The target is the Fe-S cluster assembly iron-binding protein IscA from Nonomuraea.

Target sequence: MLTLTADAVAAIRDLTTQPETPPDTGLRIAASSTNGSGSSLELSVSGGPHPDDLILEPEGVRVYLEPAAASFLNDKTLDAEIEDDRPSFRIIPQT

Starting antibody Fv, numbered sequentially along each chain: VH: QVQLQESGPGLVKPSETLSLTCTVSGFSVSKLDLHWVRQAPGKGLEWLGVITKKGNTYYNTPFTSRLTISVDTSKNQFSLKLSSVTAADTAVYYCARTRLKALDHWGQGTLVTVSS VL: EIVLTQSPDFQSVTPKEKVTITCRASQSIRFALHWYQQKPDQSPKLLIKHANVLESGIPSRFSGSGSGTDFTLTINSLEAEDAATYYCQQPYGNLYTFGQGTKLEIK

The two are predicted to dock like this:
């Protein structure tokens, strides 16, 4: 099961709880194919799930996983680094 | 190390303008939202206003006609001007910054007394 | 304007007991609620951000909960240095407001 660090929870809540943000807004993680070498992940803010997304609410934050991403992320942790009030996310192994 | 430090006169006469400067180190005033908050003796915290990293200002409603917050990026400072002061403006004034909208660092505060 | 109302205004407590302080918002602010501690003659210090995220360096006896309009700060096993005034704060729409404060004293 995907887990979140404290910094990731704070960053996602900041991104998804603005006054004009739809109530189902969450972080979406999808698999992306590039250069034919394999897959990478794309993270975006989404107003709701796409068809067939896995819906998670770790620590009360809404996360949408494309099925291919969900398999990869099952043993991973989402972390965030916050530089100059700009979060960047990264995937790290669970320990 | 992140530090914020208020400076300015500790005594201001009624009807004059209260002027304070916050000197910042450990981050750039152009990168984060910057706030002024005050606390009258024995009272709670009162938010005065913010200047955002994009340069927009938002002021607490009672202060919209009297308050100006500005930034000087060359000196890494931001400032408060509060016009037409009365004894009700006597307070400790804090500068602070937000990170992800939480006020994570505060200055030590400076007492400003409005008295004849 | 979003009004934050804290309860109680004042509480005298015994060391090692569990303390709860509440903050109620006049409209939903979802998770956008932060808690601060202020000791006498000191600047406020951030304790809890985004309802329940503990700030780095804050002891684990502090915790936050709630969402929407109702929020709680909990101090598990109160210590003497926790005597302070506690404030909640919301940043919604870039119009920040504070609760009126809750003063904790040690018996």

Every structure and binding outcome here is predicted by computation, and none is measured.

Q: What happens with tyrosine in place of VH Leu100 and arginine in place of VH Lys101? The leucine lies against the target's Ala10, Ala11, Asp14 and Ile82, its backbone hydrogen-bonded to Asp85. The lysine forms a salt bridge with Asp14.

A: The modelled interaction gets much weaker, and no reliable pose emerges. The positive charge is preserved, so size or shape is the likelier problem, though this pair cannot show which substitution is responsible.

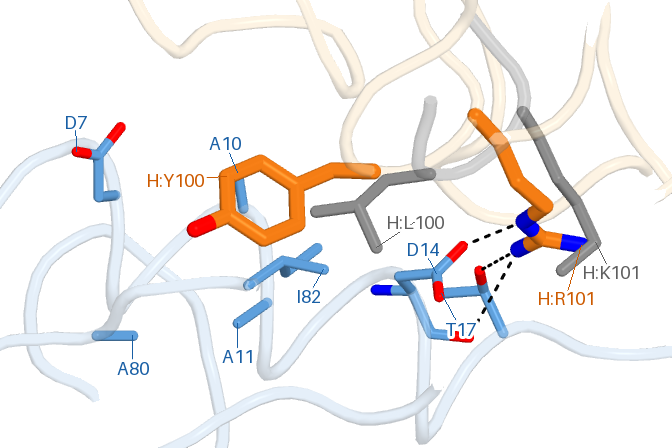
Tyrosine and arginine (orange) replace VH Leu100 and Lys101 (gray) near target Ala10, Ala11, Asp14 and Ile82 (blue). Only one of the repeated predictions is pictured each time, with dashes for its possible hydrogen bonds; the description keeps to bonds found in a majority of the models.

Q: VL Tyr92 rests on the target's Thr17, Gln18 and Pro19, while VL Gly93 just grazes Pro19. What about asparagine in place of Tyr92 and phenylalanine in place of Gly93?

A: This mutant is a poorer predicted binder. Both new residues touch only Pro19. VL Arg30 loses its hydrogen bond to the backbone of target Thr16, and VL His50 its contact with target Asp14. A ring at position 93 apparently cannot stand in for one at 92.

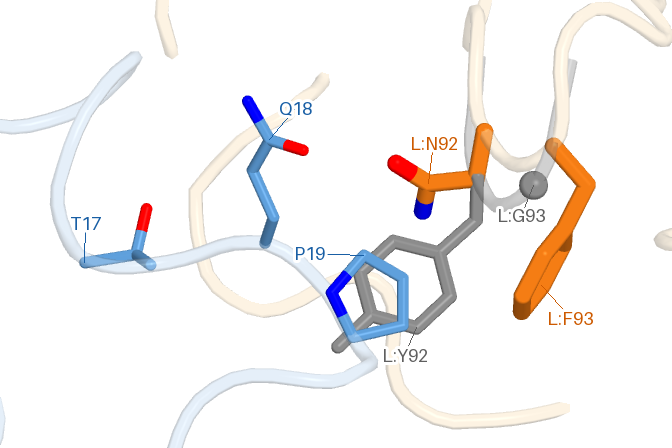
Asparagine and phenylalanine replace VL Tyr92 and Gly93 beside target Thr17, Gln18 and Pro19.

Q: Suppose we have glycine in place of VH Lys101, which pairs with target Asp14, and serine in place of VL Asn52, which hydrogen-bonds to target Arg13. What follows?

A: By the model, binding becomes far less likely, and the antibody's placement is uncertain. Glycine cannot form the salt bridge, a plausible cost, but this mutant alone does not separate the two substitutions.

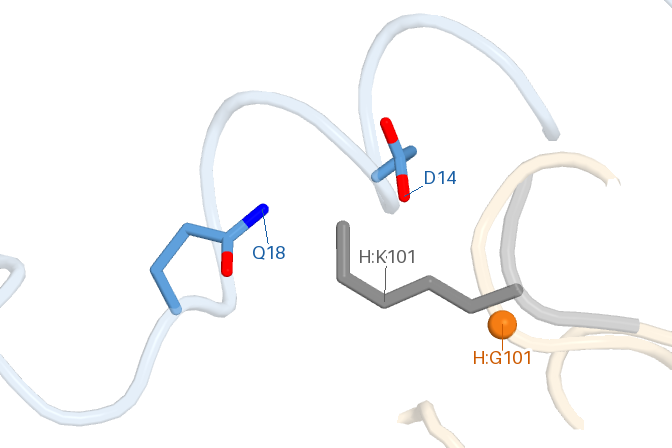
Glycine replaces VH Lys101 near target Asp14 and Gln18, with the mutant laid onto the earlier pose.

Q: VH Arg99 leans on target Ile82 and hydrogen-bonds to its backbone. How does glycine in place of Arg99 fare?

A: It gives a much poorer predicted binder with no dependable pose. Glycine removes the side chain behind both contacts, and its flexibility may also loosen CDR-H3.

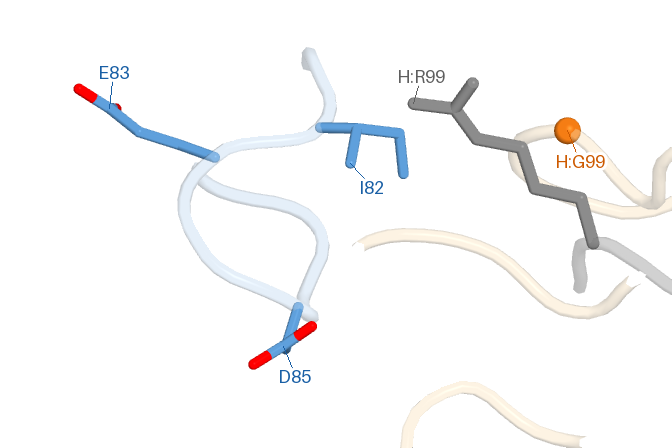
Glycine replaces VH Arg99 beside target Ile82, Glu83 and Asp85.

Q: And glycine in place of VL His50? This CDR-L2 histidine sits against Ala10, Arg13 and Asp14 on the target's helix, with a hydrogen bond from its backbone to Arg13.

A: The modelled interaction weakens sharply, leaving the complex without a trustworthy arrangement. The ring probably supplies a surface against the helix that backbone alone cannot.

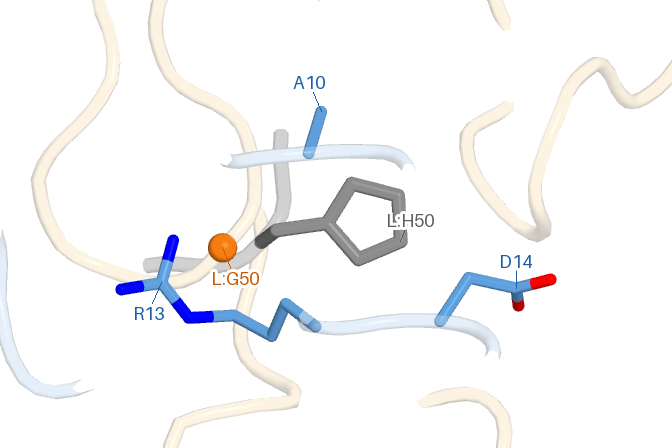
Glycine replaces VL His50 opposite target Ala10, Arg13 and Asp14.

Q: VH Thr98 only brushes target Asp85, as VL Ala51 does target Arg13. What comes of arginine in place of Thr98 and tryptophan in place of Ala51?

A: The mutant is far less likely to bind, by the model, and cannot be placed with confidence. Arginine could in principle pair with aspartate, and tryptophan stack on arginine, but one or both may lack the room.

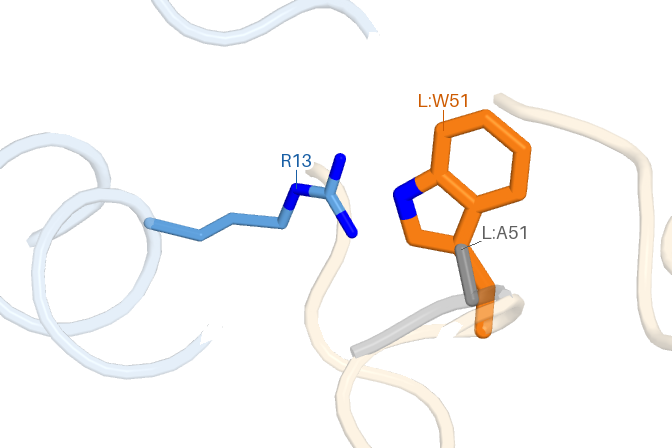
Tryptophan replaces VL Ala51 near target Arg13.

Q: What does glutamine in place of VL Phe31 do? The phenylalanine, in CDR-L1, lies across the target's Arg13 and Thr17.

A: Predicted binding is much weaker, with no convincing pose. A flat ring can pack along an arginine side chain, and flexible, polar glutamine probably cannot reproduce that fit.

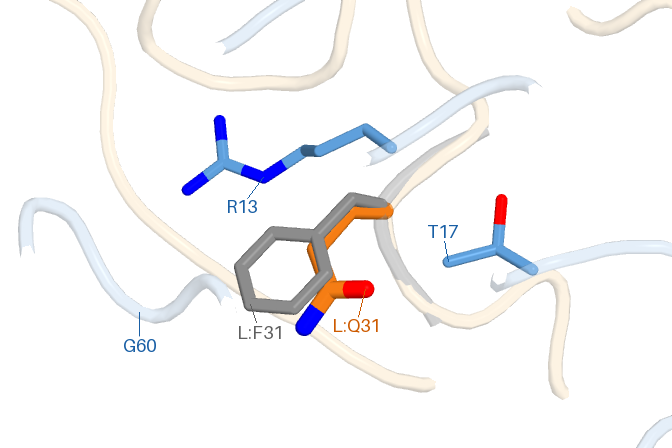
Glutamine replaces VL Phe31 among target Arg13, Thr17 and Gly60.

Q: Now take serine in place of VL Asn52 by itself. The asparagine hydrogen-bonds to target Arg13. Which way does the prediction go?

A: The modelled interaction gets stronger, and this becomes the best design so far. Serine keeps the hydrogen bond, while neighbouring VL Val53 gains contact with target Ala10, perhaps because the shorter side chain lets CDR-L2 settle closer. This also points to the loss of VH Lys101 as the trouble in the earlier pair containing this serine.

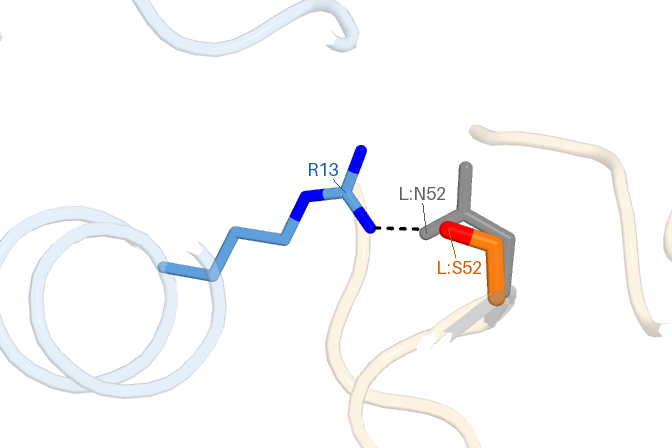
Serine replaces VL Asn52 next to target Arg13.

Q: With VL Ser52 carried forward, what about tyrosine in place of VH Leu100 alone? The leucine contacts the target's Ala10, Ala11, Asp14 and Ile82, and its backbone bonds to Asp85.

A: The result is a far poorer predicted binder. Tyrosine hydrogen-bonds to target Asp14 and reaches Asp7, Glu81 and Pro87, but the pose shifts. New salt bridges form elsewhere, while VH Lys31 and Leu32 lose their hold on target Asp84 and Asp85. The larger ring seems to force a less favorable fit despite the new contacts.

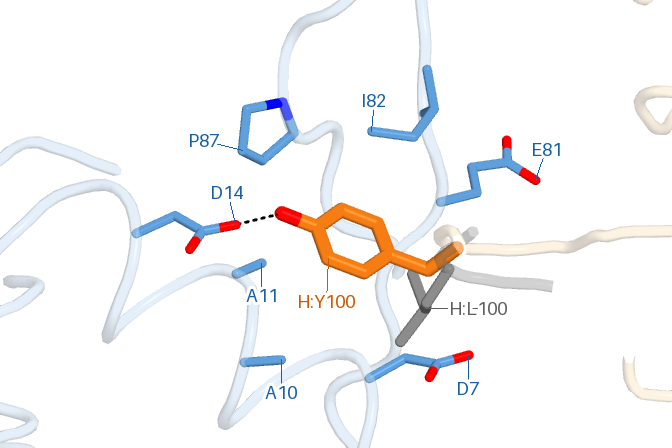
Tyrosine replaces VH Leu100 among target Asp7, Ala10, Asp14, Glu81 and Ile82, with the old binder laid onto the new pose.

Q: Consider glutamate in place of VH Lys31 with tryptophan in place of VH Leu100. The lysine touches target Asp84 and forms a salt bridge with it, and the leucine sits between the target's helix and Ile82. What do you expect?

A: Binding is much less likely, by the model, and no clear pose results. Glutamate may repel Asp84 and tryptophan may be too bulky, but their shares cannot be separated.

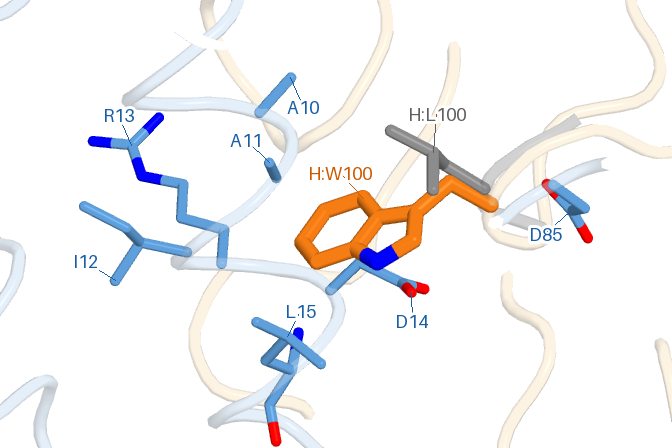
Tryptophan replaces VH Leu100 near target Ala10, Ala11, Asp14 and Asp85, with the mutant laid onto the earlier pose.

Q: VL Ala32 makes no consistent contact with the target. What is the effect of leucine in place of Ala32?

A: The modelled interaction gets far weaker and the pose becomes uncertain. Target contacts do not explain this, though leucine might crowd the antibody's neighbouring loops.

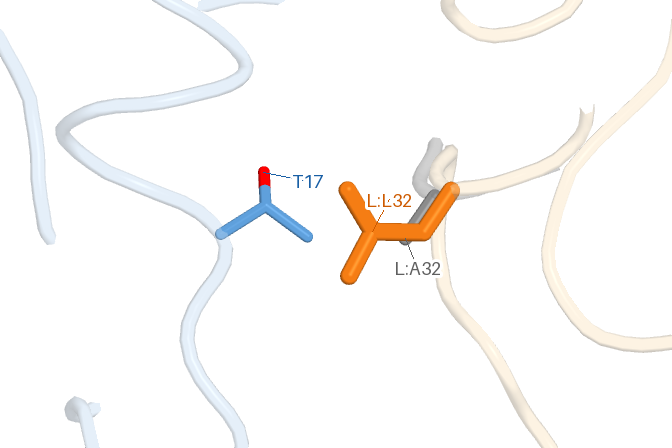
Leucine replaces VL Ala32 near target Thr17.

Q: In CDR-H1, VH Leu32 rests against target Asp85. How about tyrosine in place of Leu32?

A: This is a better predicted binder and takes over as the best design so far. Tyrosine covers both Asp84 and Asp85 of the target, and VH Lys53 gains a hydrogen bond to the Asp85 backbone. A broad ring with a polar tip plausibly suits this acidic loop better than leucine does.

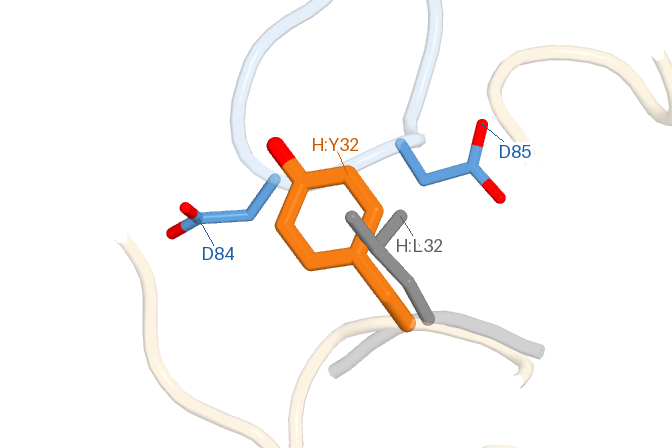
Tyrosine replaces VH Leu32 beside target Asp84 and Asp85.

Q: Keeping VH Tyr32, what happens with glutamine in place of VL His50, which lies against the target's Ala10, Arg13 and Asp14?

A: Predicted binding falls steeply. Glutamine retains the Ala10 and Arg13 contacts and the backbone hydrogen bond, but misses Asp14, and VL Val53 loses target Val9. Together with the glycine mutant, this suggests that the ring's shape helps seat CDR-L2 on the helix.

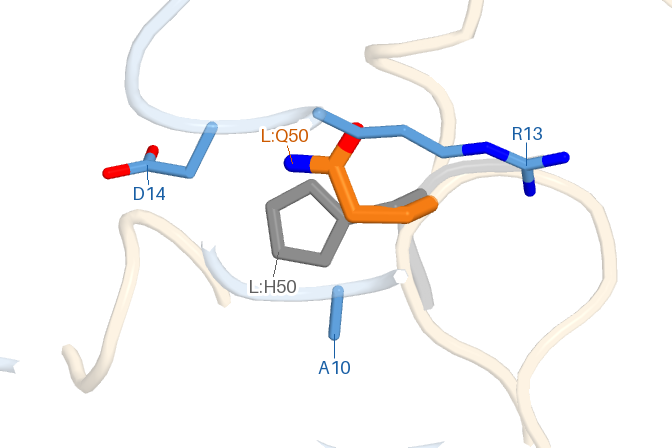
Glutamine replaces VL His50 opposite target Ala10, Arg13 and Asp14.

Q: In CDR-L3, VL Pro91 has no lasting target contact, while VL Tyr92 covers the target's Thr17, Gln18 and Pro19. What of serine in place of Pro91 and phenylalanine in place of Tyr92?

A: The mutant is more likely to bind, by the model, and both substitutions join the best design so far. Phenylalanine covers the same residues, and serine stays off the target. VH Lys101 gains a hydrogen bond to the backbone of target Asp14, and VL Arg30 one to target Thr21. The tyrosine hydroxyl looks dispensable, but the gain could come from either substitution or both.

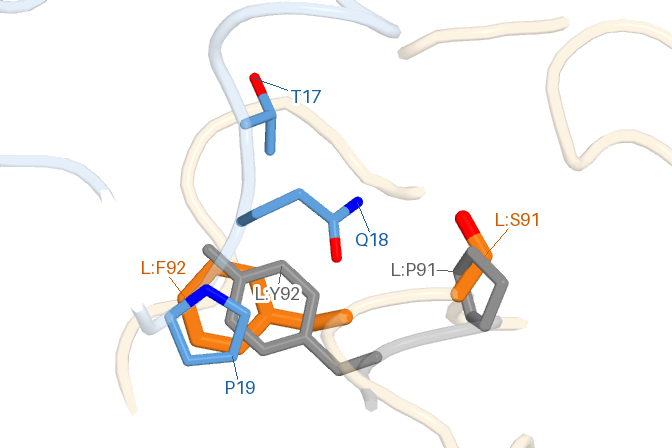
Serine and phenylalanine replace VL Pro91 and Tyr92 near target Thr17, Gln18 and Pro19.

Q: VH Leu100 now touches target Pro87 as well as Ala10, Ala11, Asp14 and Ile82. How does phenylalanine in place of Leu100 compare?

A: It makes a much poorer predicted binder. The ring keeps all of leucine's contacts, yet VH Arg99 loses its hydrogen bond to the backbone of target Ile82. Every mutant with an aromatic residue here fares badly, suggesting that a ring fits only at its neighbours' expense.

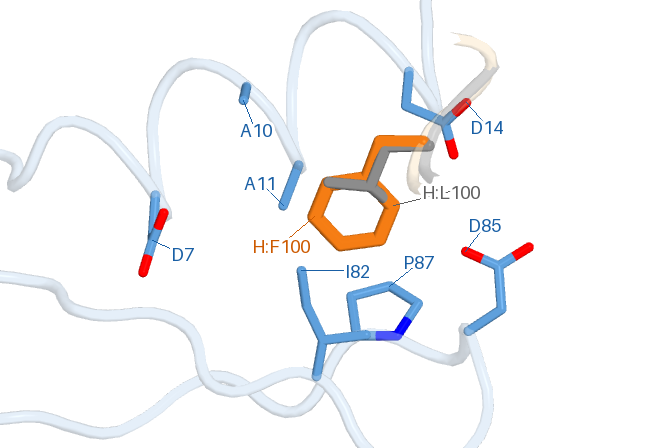
Phenylalanine replaces VH Leu100 among target Ala10, Ala11, Asp14, Ile82 and Pro87.

Q: In the best design so far, VL Ala32 lightly brushes target Thr17. What does valine in place of Ala32 bring?

A: The modelled interaction gets weaker. Valine still only skims Thr17, and VL Phe92 loses its contact with that residue. The penalty is milder than leucine's, consistent with a tight space where added bulk disturbs nearby side chains.

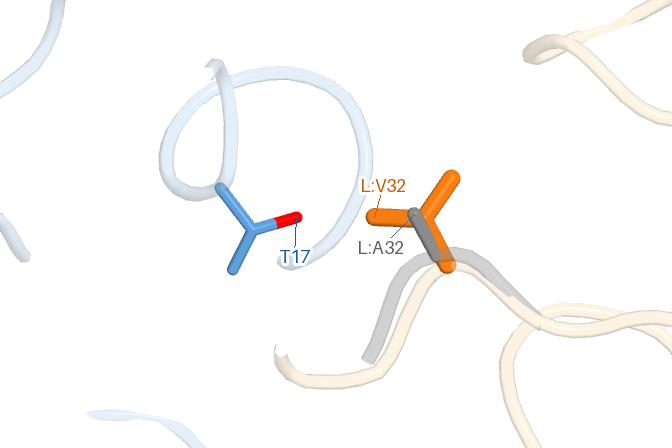
Valine replaces VL Ala32 near target Thr17.

Q: And tyrosine in place of VL Gly93, which scarcely reaches target Pro19?

A: Predicted binding is about the same, so glycine stays. Tyrosine settles against Pro19, but VH Lys101 and VL Arg30 lose their hydrogen bonds to the target backbone at Asp14 and Thr16, respectively. The gain and the losses may cancel.

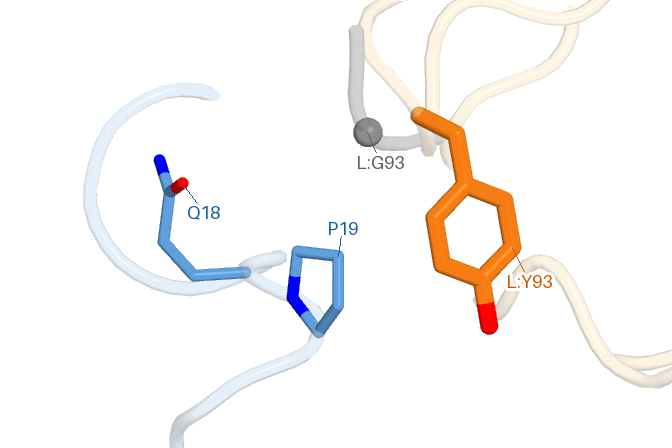
Tyrosine replaces VL Gly93 beside target Gln18 and Pro19.

The best design overall carries VH Tyr32 with VL Ser52, Ser91 and Phe92. It is a far better predicted binder than the start, and its interface is modelled with confidence.

Final sequence: VH: QVQLQESGPGLVKPSETLSLTCTVSGFSVSKYDLHWVRQAPGKGLEWLGVITKKGNTYYNTPFTSRLTISVDTSKNQFSLKLSSVTAADTAVYYCARTRLKALDHWGQGTLVTVSS VL: EIVLTQSPDFQSVTPKEKVTITCRASQSIRFALHWYQQKPDQSPKLLIKHASVLESGIPSRFSGSGSGTDFTLTINSLEAEDAATYYCQQSFGNLYTFGQGTKLEIK

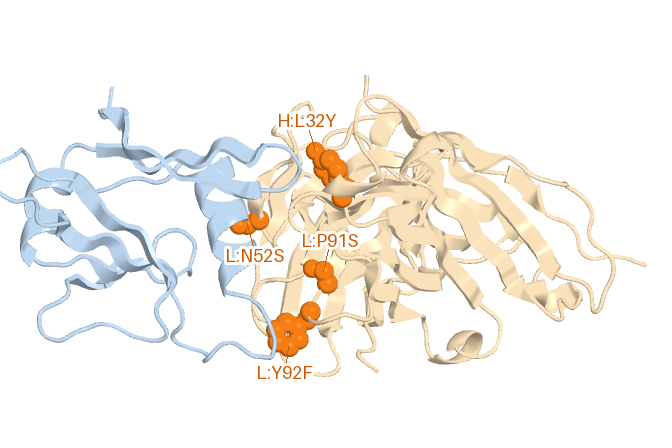
The final complex shows the target in pale blue and the antibody in pale orange, with side chains that differ from the start as orange spheres.

So what does this target want from a binder? In VH, the predictions favor leucine at 100, fitted between the target's helix and its Ile82 and Pro87. On either side, VH Arg99 holds the backbone of target Ile82 and VH Lys101 pairs with target Asp14. The target's acidic Asp84 and Asp85 are best met by lysines at VH 31 and 53 and tyrosine at VH 32.

In VL, the predictions favor the rings of Phe31 and His50 against target Arg13, with a small hydrogen-bonding serine at 52 and valine at 53 along the helix. The target loop from Thr17 to Pro19 calls for an aromatic residue at VL 92, best as phenylalanine alongside Ser91, while VL Arg30 bonds to target Thr16 and Thr21.

The predictions disfavor aromatic rings at VH 100, added bulk at VL 32, loss of the rings at VL 31 or 50, and removal of the side chain at VH 99 or, probably, VH 101. An extra contact tends to help the modelled interaction only when the surrounding ones survive.